Point mutations in a minibinder against a FLYWCH-type domain-containing protein

The target is a FLYWCH-type domain-containing protein from Rotaria magnacalcarata.

Target sequence (possibly one domain of the protein): MSISPDSTFDANENLSSIKSNKGQPLLVMNEQLYKCNKKTARKKYWICIVSGCSMVVHIDENDVYLYRGKWDHHHESNADVIQTTHLRQQMKERVLNELTPIGIIYEEEMAKAPLSTASVALFPTNQEIHQTFVKARRKILPILP

Starting minibinder: MTLREHFEALARYAEHIAAFIKLRAYARDRGDRRLARRYRDKVIHTLRLSASTQRKIFELLSQ

Modelled complex:
């Protein structure tokens, strides 16, 4: 069954957003990643992150899906990158909003996430990501006497 | 996390460990020492996650 404009069911796409490792917003739709290319008063133009791909998603100023462009992706999905980026964001959000030790956050979120082997191969270990989270926490926490 | 969720994580960890052991062997056969070391580190790290999860299961079962 097609989810294109000819579909008989509501093509309310599975939209979500995550943040890149640098904190830039990325749109997730149907296992693909998009970056904001252009923003007007009424809508945002999200283009596929893959070089040479012409797929565009149109989102209004309230982050509500409007429609997609006519072109389709002609490359593999970004499923593993989406999984790992989303997991990193979930960990970071807890690091910034809780006092829970970073190692415990890592273990809990890793245990909850149903990552593929390819995604786990890409994802940093607790040791590799620890200082990134320590630095992030320092930026928002007051220095105690 | 529920007891069921901890057992589900153990199953995933076992699957990942098995895959990383095979990938390490493959990297060693190709002479890629850096990649082989990376997969060895992934095996060790995932074993530690598995051990931590097993301890949590034991604690829950001991209540």
């Amino acid at each position: 069954m097609s989810i294109s404009p000819d579909s008989t069911f509501d093509a309310n796409e599975n939209l979500s957003s995550i943040k890149s490792n640098k904190g830039q917003p990325l749109l997730v739709m149907n296992e693909q990643l998009y970056k904001c290319n252009k923003k007007t008063a009424r809508k945002k133009y999200w283009i596929c992150i893959v070089s040479g791909c012409s797929m565009v998603v149109h989102i209004d100023e309230n982050d509500v899906y409007l429609y997609r462009g006519k072109w389709d992706h002609h490359h593999e999905s970004n499923a593993d990158v989406i999984q790992t980026t989303h997991l990193r964001q979930q960990m970071k959000e807890r690091v910034l909003n809780e006092l829970t030790p970073i190692g415990i956050i890592y273990e809990e979120e890793m245990a909850k996430a149903p990552l593929s082997t390819a995604s786990v191969a890409l994802f940093p270990t607790n040791q590799e990501i620890h200082q990134t989270f320590v630095k992030a926490r320092r930026k928002i926490l007051p220095i105690l006497p | 996390m529920t007891l069921r969720e901890h057992f589900e994580a153990l199953a995933r960890y076992a699957e990942h460990i098995a895959a990383f052991i095979k990938l390490r062997a493959y990297a060693r056969d190709r002479g890629d020492r850096r990649l082989a070391r990376r997969y060895r580190d992934k095996v060790i790290h995932t074993l530690r996650l598995s051990a931590s999860t097993q301890r949590k299961i034991f604690e829950l079962l001991s209540q």

All structures and outcomes here are computed from models of the binding interface, not measured.

1. A9Y is predicted to bind far worse than the starting design, which remains the current lead. Ala9, on the binder's first helix, rests against target Ala111. With tyrosine there, the model cannot place the binder reliably. The likely reason is that a spot suited to a methyl group has no room for a phenol ring.

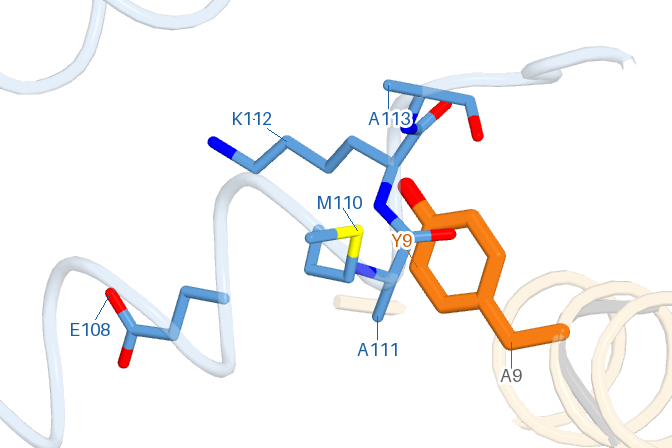
A9Y laid onto the earlier design's pose near target Met110, Ala111 and Lys112, with the old side chain gray, the new one orange and target residues blue. These views use one predicted model apiece and draw its polar contacts as dashes; only those that persist from model to model count as bonds in the text.

2. H16E is strongly disfavored by the calculation. His16, on the binder's first helix, hydrogen-bonds to the backbone of target Leu115 and lies against Thr117 and Val120. The glutamate design has no dependable binding mode. Glutamate lacks a ring to cover that patch and cannot ordinarily donate a hydrogen bond, and partly burying its charge may add to the cost.

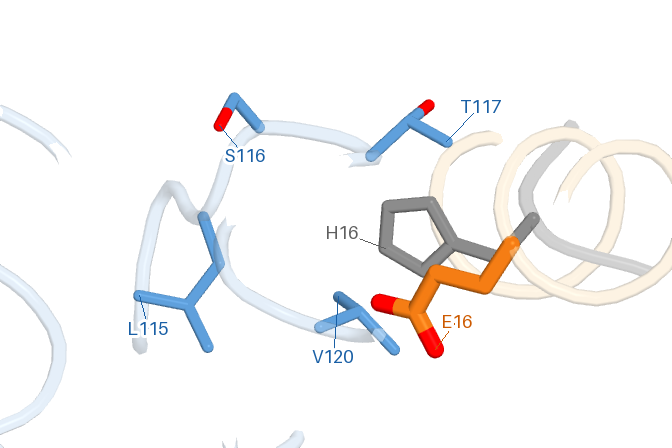
H16E beside target Leu115, Thr117 and Val120.

3. R12Y underperforms badly in silico. From the first helix, binder Arg12 hydrogen-bonds to the backbone of target Ala111 and leans on Pro114. With tyrosine, the arrangement of the complex becomes uncertain. A rigid ring probably cannot copy the way arginine's flexible chain lies along a surface while delivering a donor to the backbone.

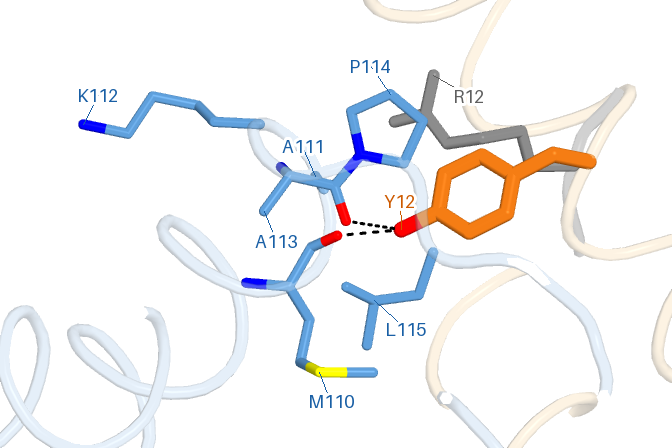
R12Y with the target stretch from Met110 to Leu115.

4. A19T gives a poorer predicted binder. Ala19, on the binder's first helix, touches target Thr117, while the threonine design cannot be positioned with confidence. Threonine branches close to the backbone and suits helices less well than alanine, so either crowding or a less stable helix could be responsible.

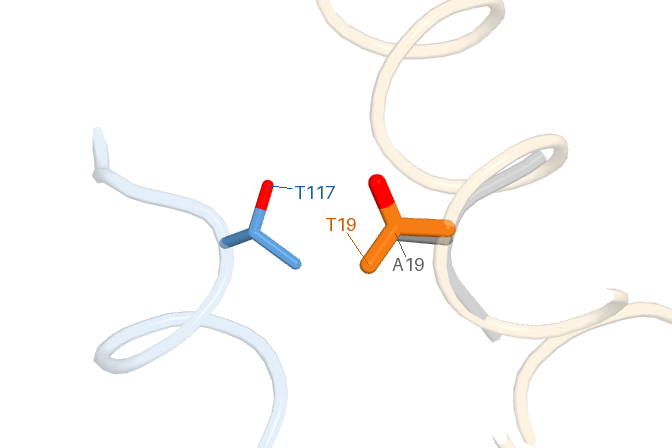
A19T next to target Thr117.

5. L49I is predicted to be harmful. On the binder's second helix, Leu49 nestles against target Tyr106, Glu107 and Met110. Isoleucine yields no trustworthy complex despite having the same size and similar hydrophobicity. This suggests that the patch is sensitive to shape, including where the side chain branches.

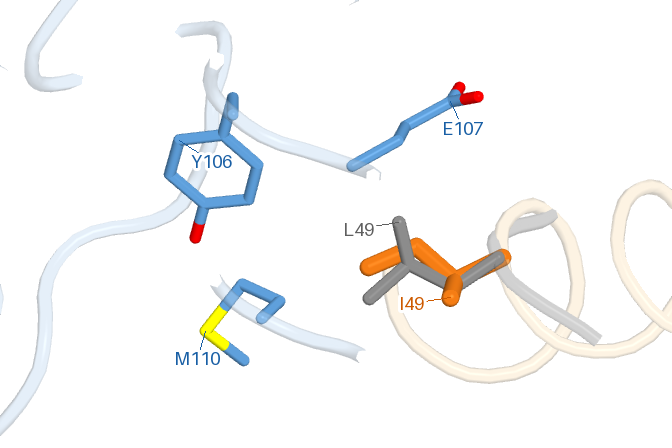
L49I facing target Tyr106, Glu107 and Met110.

6. K56H leaves predicted binding about the same. Lys56, late in the binder's second helix, only grazes target Glu107, and histidine makes no consistent contact. A lysine near a glutamate can look like a valuable charge pair, but this one appears to contribute little. The current lead keeps Lys56.

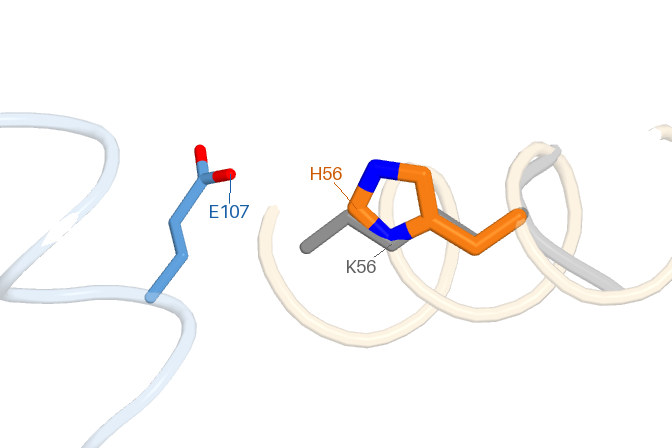
K56H near target Glu107.

7. With F20Y, the design is predicted to bind much worse. Phe20, on the binder's first helix, covers target Thr117, Val120 and Ala121. Adding just a hydroxyl leaves the model unsure where the binder sits. That group may crowd the largely nonpolar patch, or be buried there without a hydrogen-bond partner.

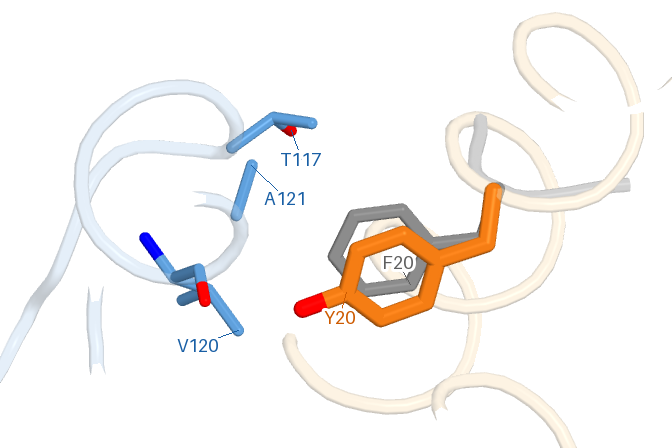
F20Y laid onto the earlier design's pose, with target Thr117, Val120 and Ala121.

8. K56F is predicted to be harmless but no real help. The glancing contact between binder Lys56 and target Glu107 goes, and phenylalanine finds no lasting partner. Together with K56H, this suggests that the position lies outside the working interface, where extra hydrophobic surface earns nothing. The mutation is not kept.

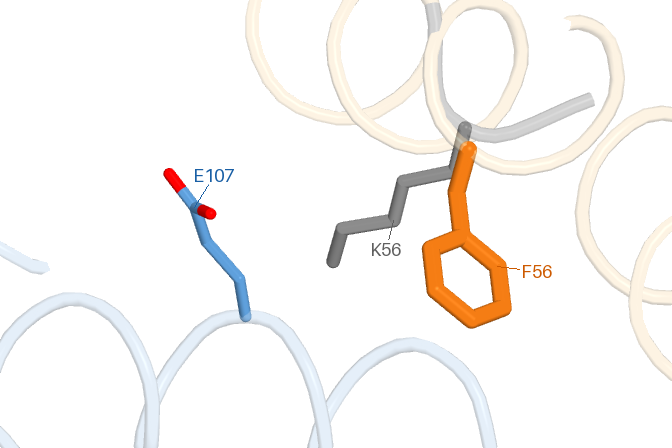
K56F near target Glu107.

9. The calculation heavily disfavors H45Y. His45, on the binder's second helix, sits against target Tyr106 and Thr125 and hydrogen-bonds to the backbone of Asn126. No reliable complex emerges with tyrosine. Its longer side chain plausibly overfills the site and carries its polar group past the backbone partner.

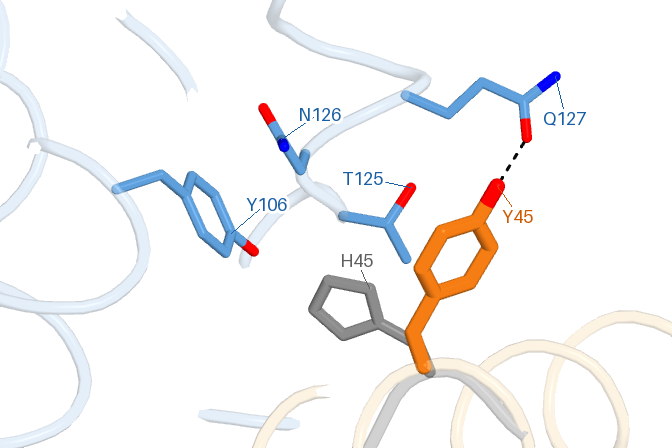
H45Y among target Tyr106, Thr125, Asn126 and Gln127.

10. R12G is predicted to bind worse. Glycine removes the binder side chain that reached the backbone of target Ala111 and the ring of Pro114, and the binding mode becomes unclear. It may also loosen the helix. The penalty is smaller than for R12Y, perhaps because an empty space is easier to tolerate than an ill-fitting ring.

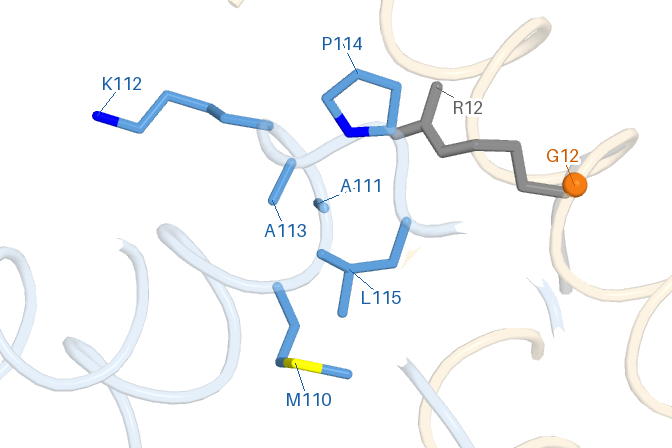
R12G with target residues including Ala111 and Pro114.

11. H45N is predicted to bind far better and becomes the current lead. Binder Asn45 keeps histidine's contact with target Thr125 and its hydrogen bond to the Asn126 backbone, and it now hydrogen-bonds to Tyr106, which histidine only rested against. Elsewhere, binder Lys42 gains a hydrogen bond to the backbone of target Ala121, and binder Ser52 settles against target Glu107. The compact amide may let the second helix seat more closely. Binder Asp41 also comes near target Glu128, a pairing of like charges that the gains apparently outweigh.

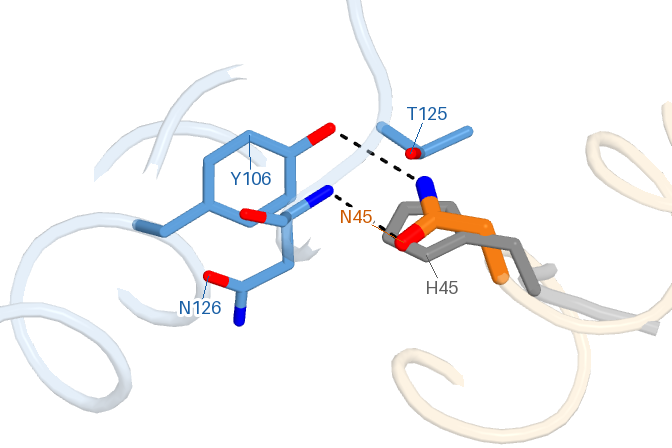
H45N among target Tyr106, Thr125 and Asn126.

12. L49Y, added to the Asn45 design, makes a much poorer predicted binder. Binder Leu49 fits against target Tyr106, Glu107 and Met110, whereas tyrosine leaves no convincing placement. With both an isomer and a larger aromatic disfavored, leucine's particular shape seems to be what suits this site.

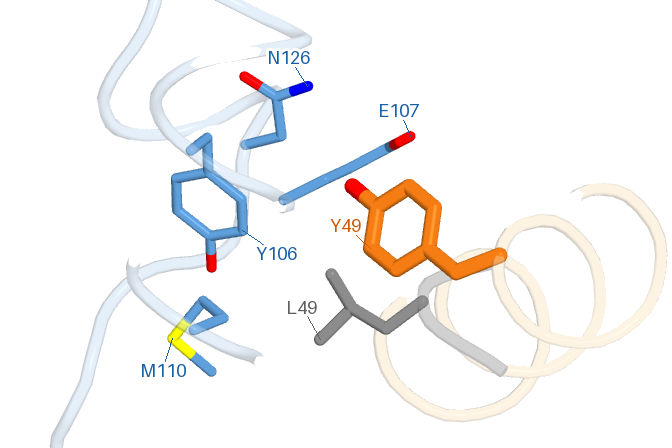
L49Y with target Tyr106, Glu107, Met110 and Asn126.

13. R24H performs about level with the current lead in silico. At this position on the binder's first helix, neither arginine nor histidine holds a contact with the target, which probably explains the indifference. Arg24 stays.

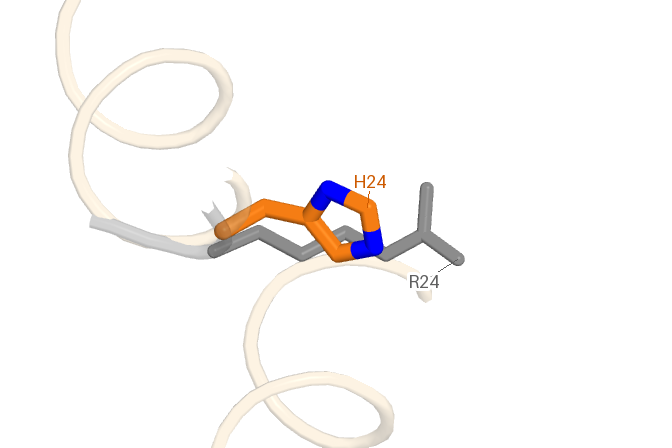
R24H, with no target residue close enough to be drawn.

14. A9Q is predicted to be very harmful. Binder Gln9 still touches target Ala111, as alanine did, and adds hydrogen bonds to the backbone of Met110 and Ala113. However, binder Arg12 loses its bond to the target's Ala111 backbone, and binder His16 trades its packing against target Thr117 for a hydrogen bond. As with A9Y, size is the likely problem: the larger residue seems to disturb its neighbors' contacts, and new hydrogen bonds do not guarantee a net gain.

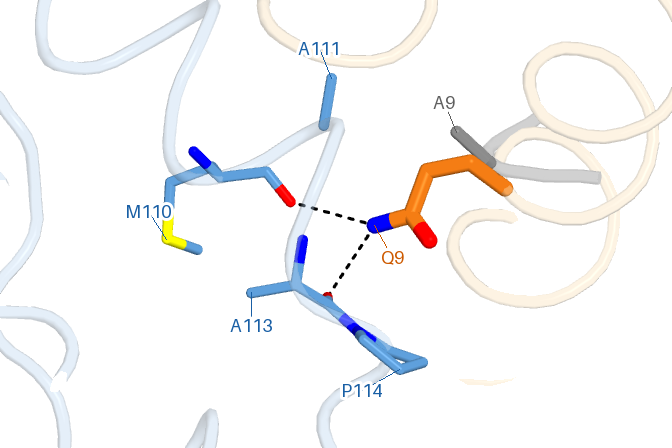
A9Q beside target Met110, Ala111, Ala113 and Pro114.

15. H16Y outperforms the current lead in silico and is carried forward alongside H45N. Like histidine, binder Tyr16 hydrogen-bonds to the backbone of target Leu115 and lies against Thr117 and Val120, so the contacts alone do not explain the gain. The larger ring may cover the patch more fully, and a preference for a ring with a donor would also fit the H16E result.

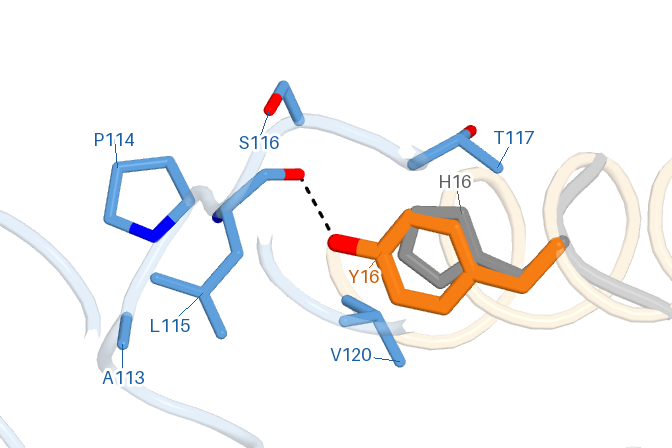
H16Y beside target residues including Leu115, Thr117 and Val120.

16. I17V makes no appreciable difference to predicted binding. Although it directly follows Tyr16 on the binder's first helix, neither isoleucine nor valine engages the target steadily here, so trimming the side chain presumably goes unnoticed at the interface. The current lead keeps Ile17.

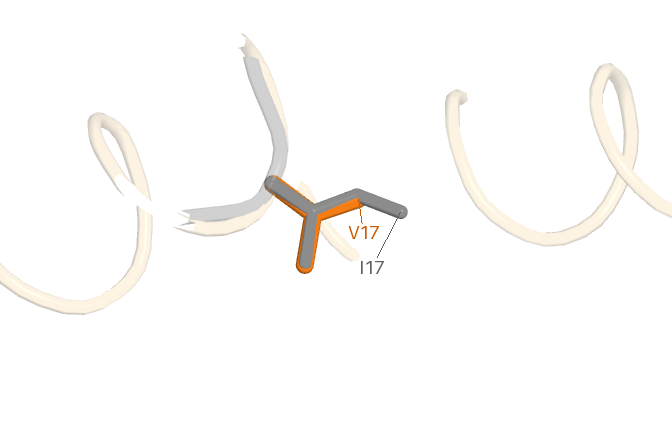
I17V, with no target residue near enough to be shown.

The best design overall is design 15, which carries H16Y and H45N. It is predicted to bind far better than the starting minibinder, and its interface is modelled with confidence.

Final sequence: MTLREHFEALARYAEYIAAFIKLRAYARDRGDRRLARRYRDKVINTLRLSASTQRKIFELLSQ

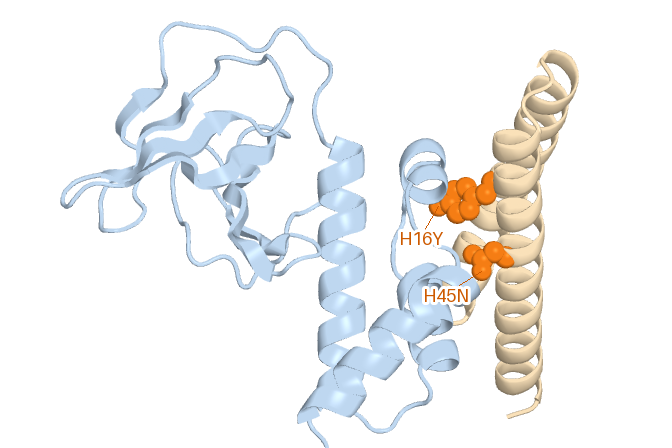
The final complex, with the target pale blue, the binder pale orange and the H16Y and H45N side chains as orange spheres.

Against this target, the predictions favor closely fitted side chains combined with hydrogen bonds to the target's backbone. On the binder's first helix, that means a small alanine at 9 against target Ala111, arginine at 12 reaching that residue's backbone, and an aromatic donor at 16, preferably tyrosine, for the backbone of target Leu115. Phenylalanine at 20 suits target Val120 and Ala121, and alanine is preferred to threonine at 19.

On the second helix, they favor a compact polar asparagine at 45, bridging target Tyr106 and the Asn126 backbone, and leucine at 49 against target Tyr106, Glu107 and Met110. Binder Tyr13, Arg38, Lys42 and Ser52 supply further hydrogen bonds and Met1 adds packing, though no mutation tests their importance.

The calculations argue against larger residues at binder position 9, glutamate at 16, glycine at 12, isoleucine at 49, and tyrosine at 12, 20, 45 or 49. The mutations tried at 17, 24 and 56, which have little or no contact with the target, are predicted to be neutral.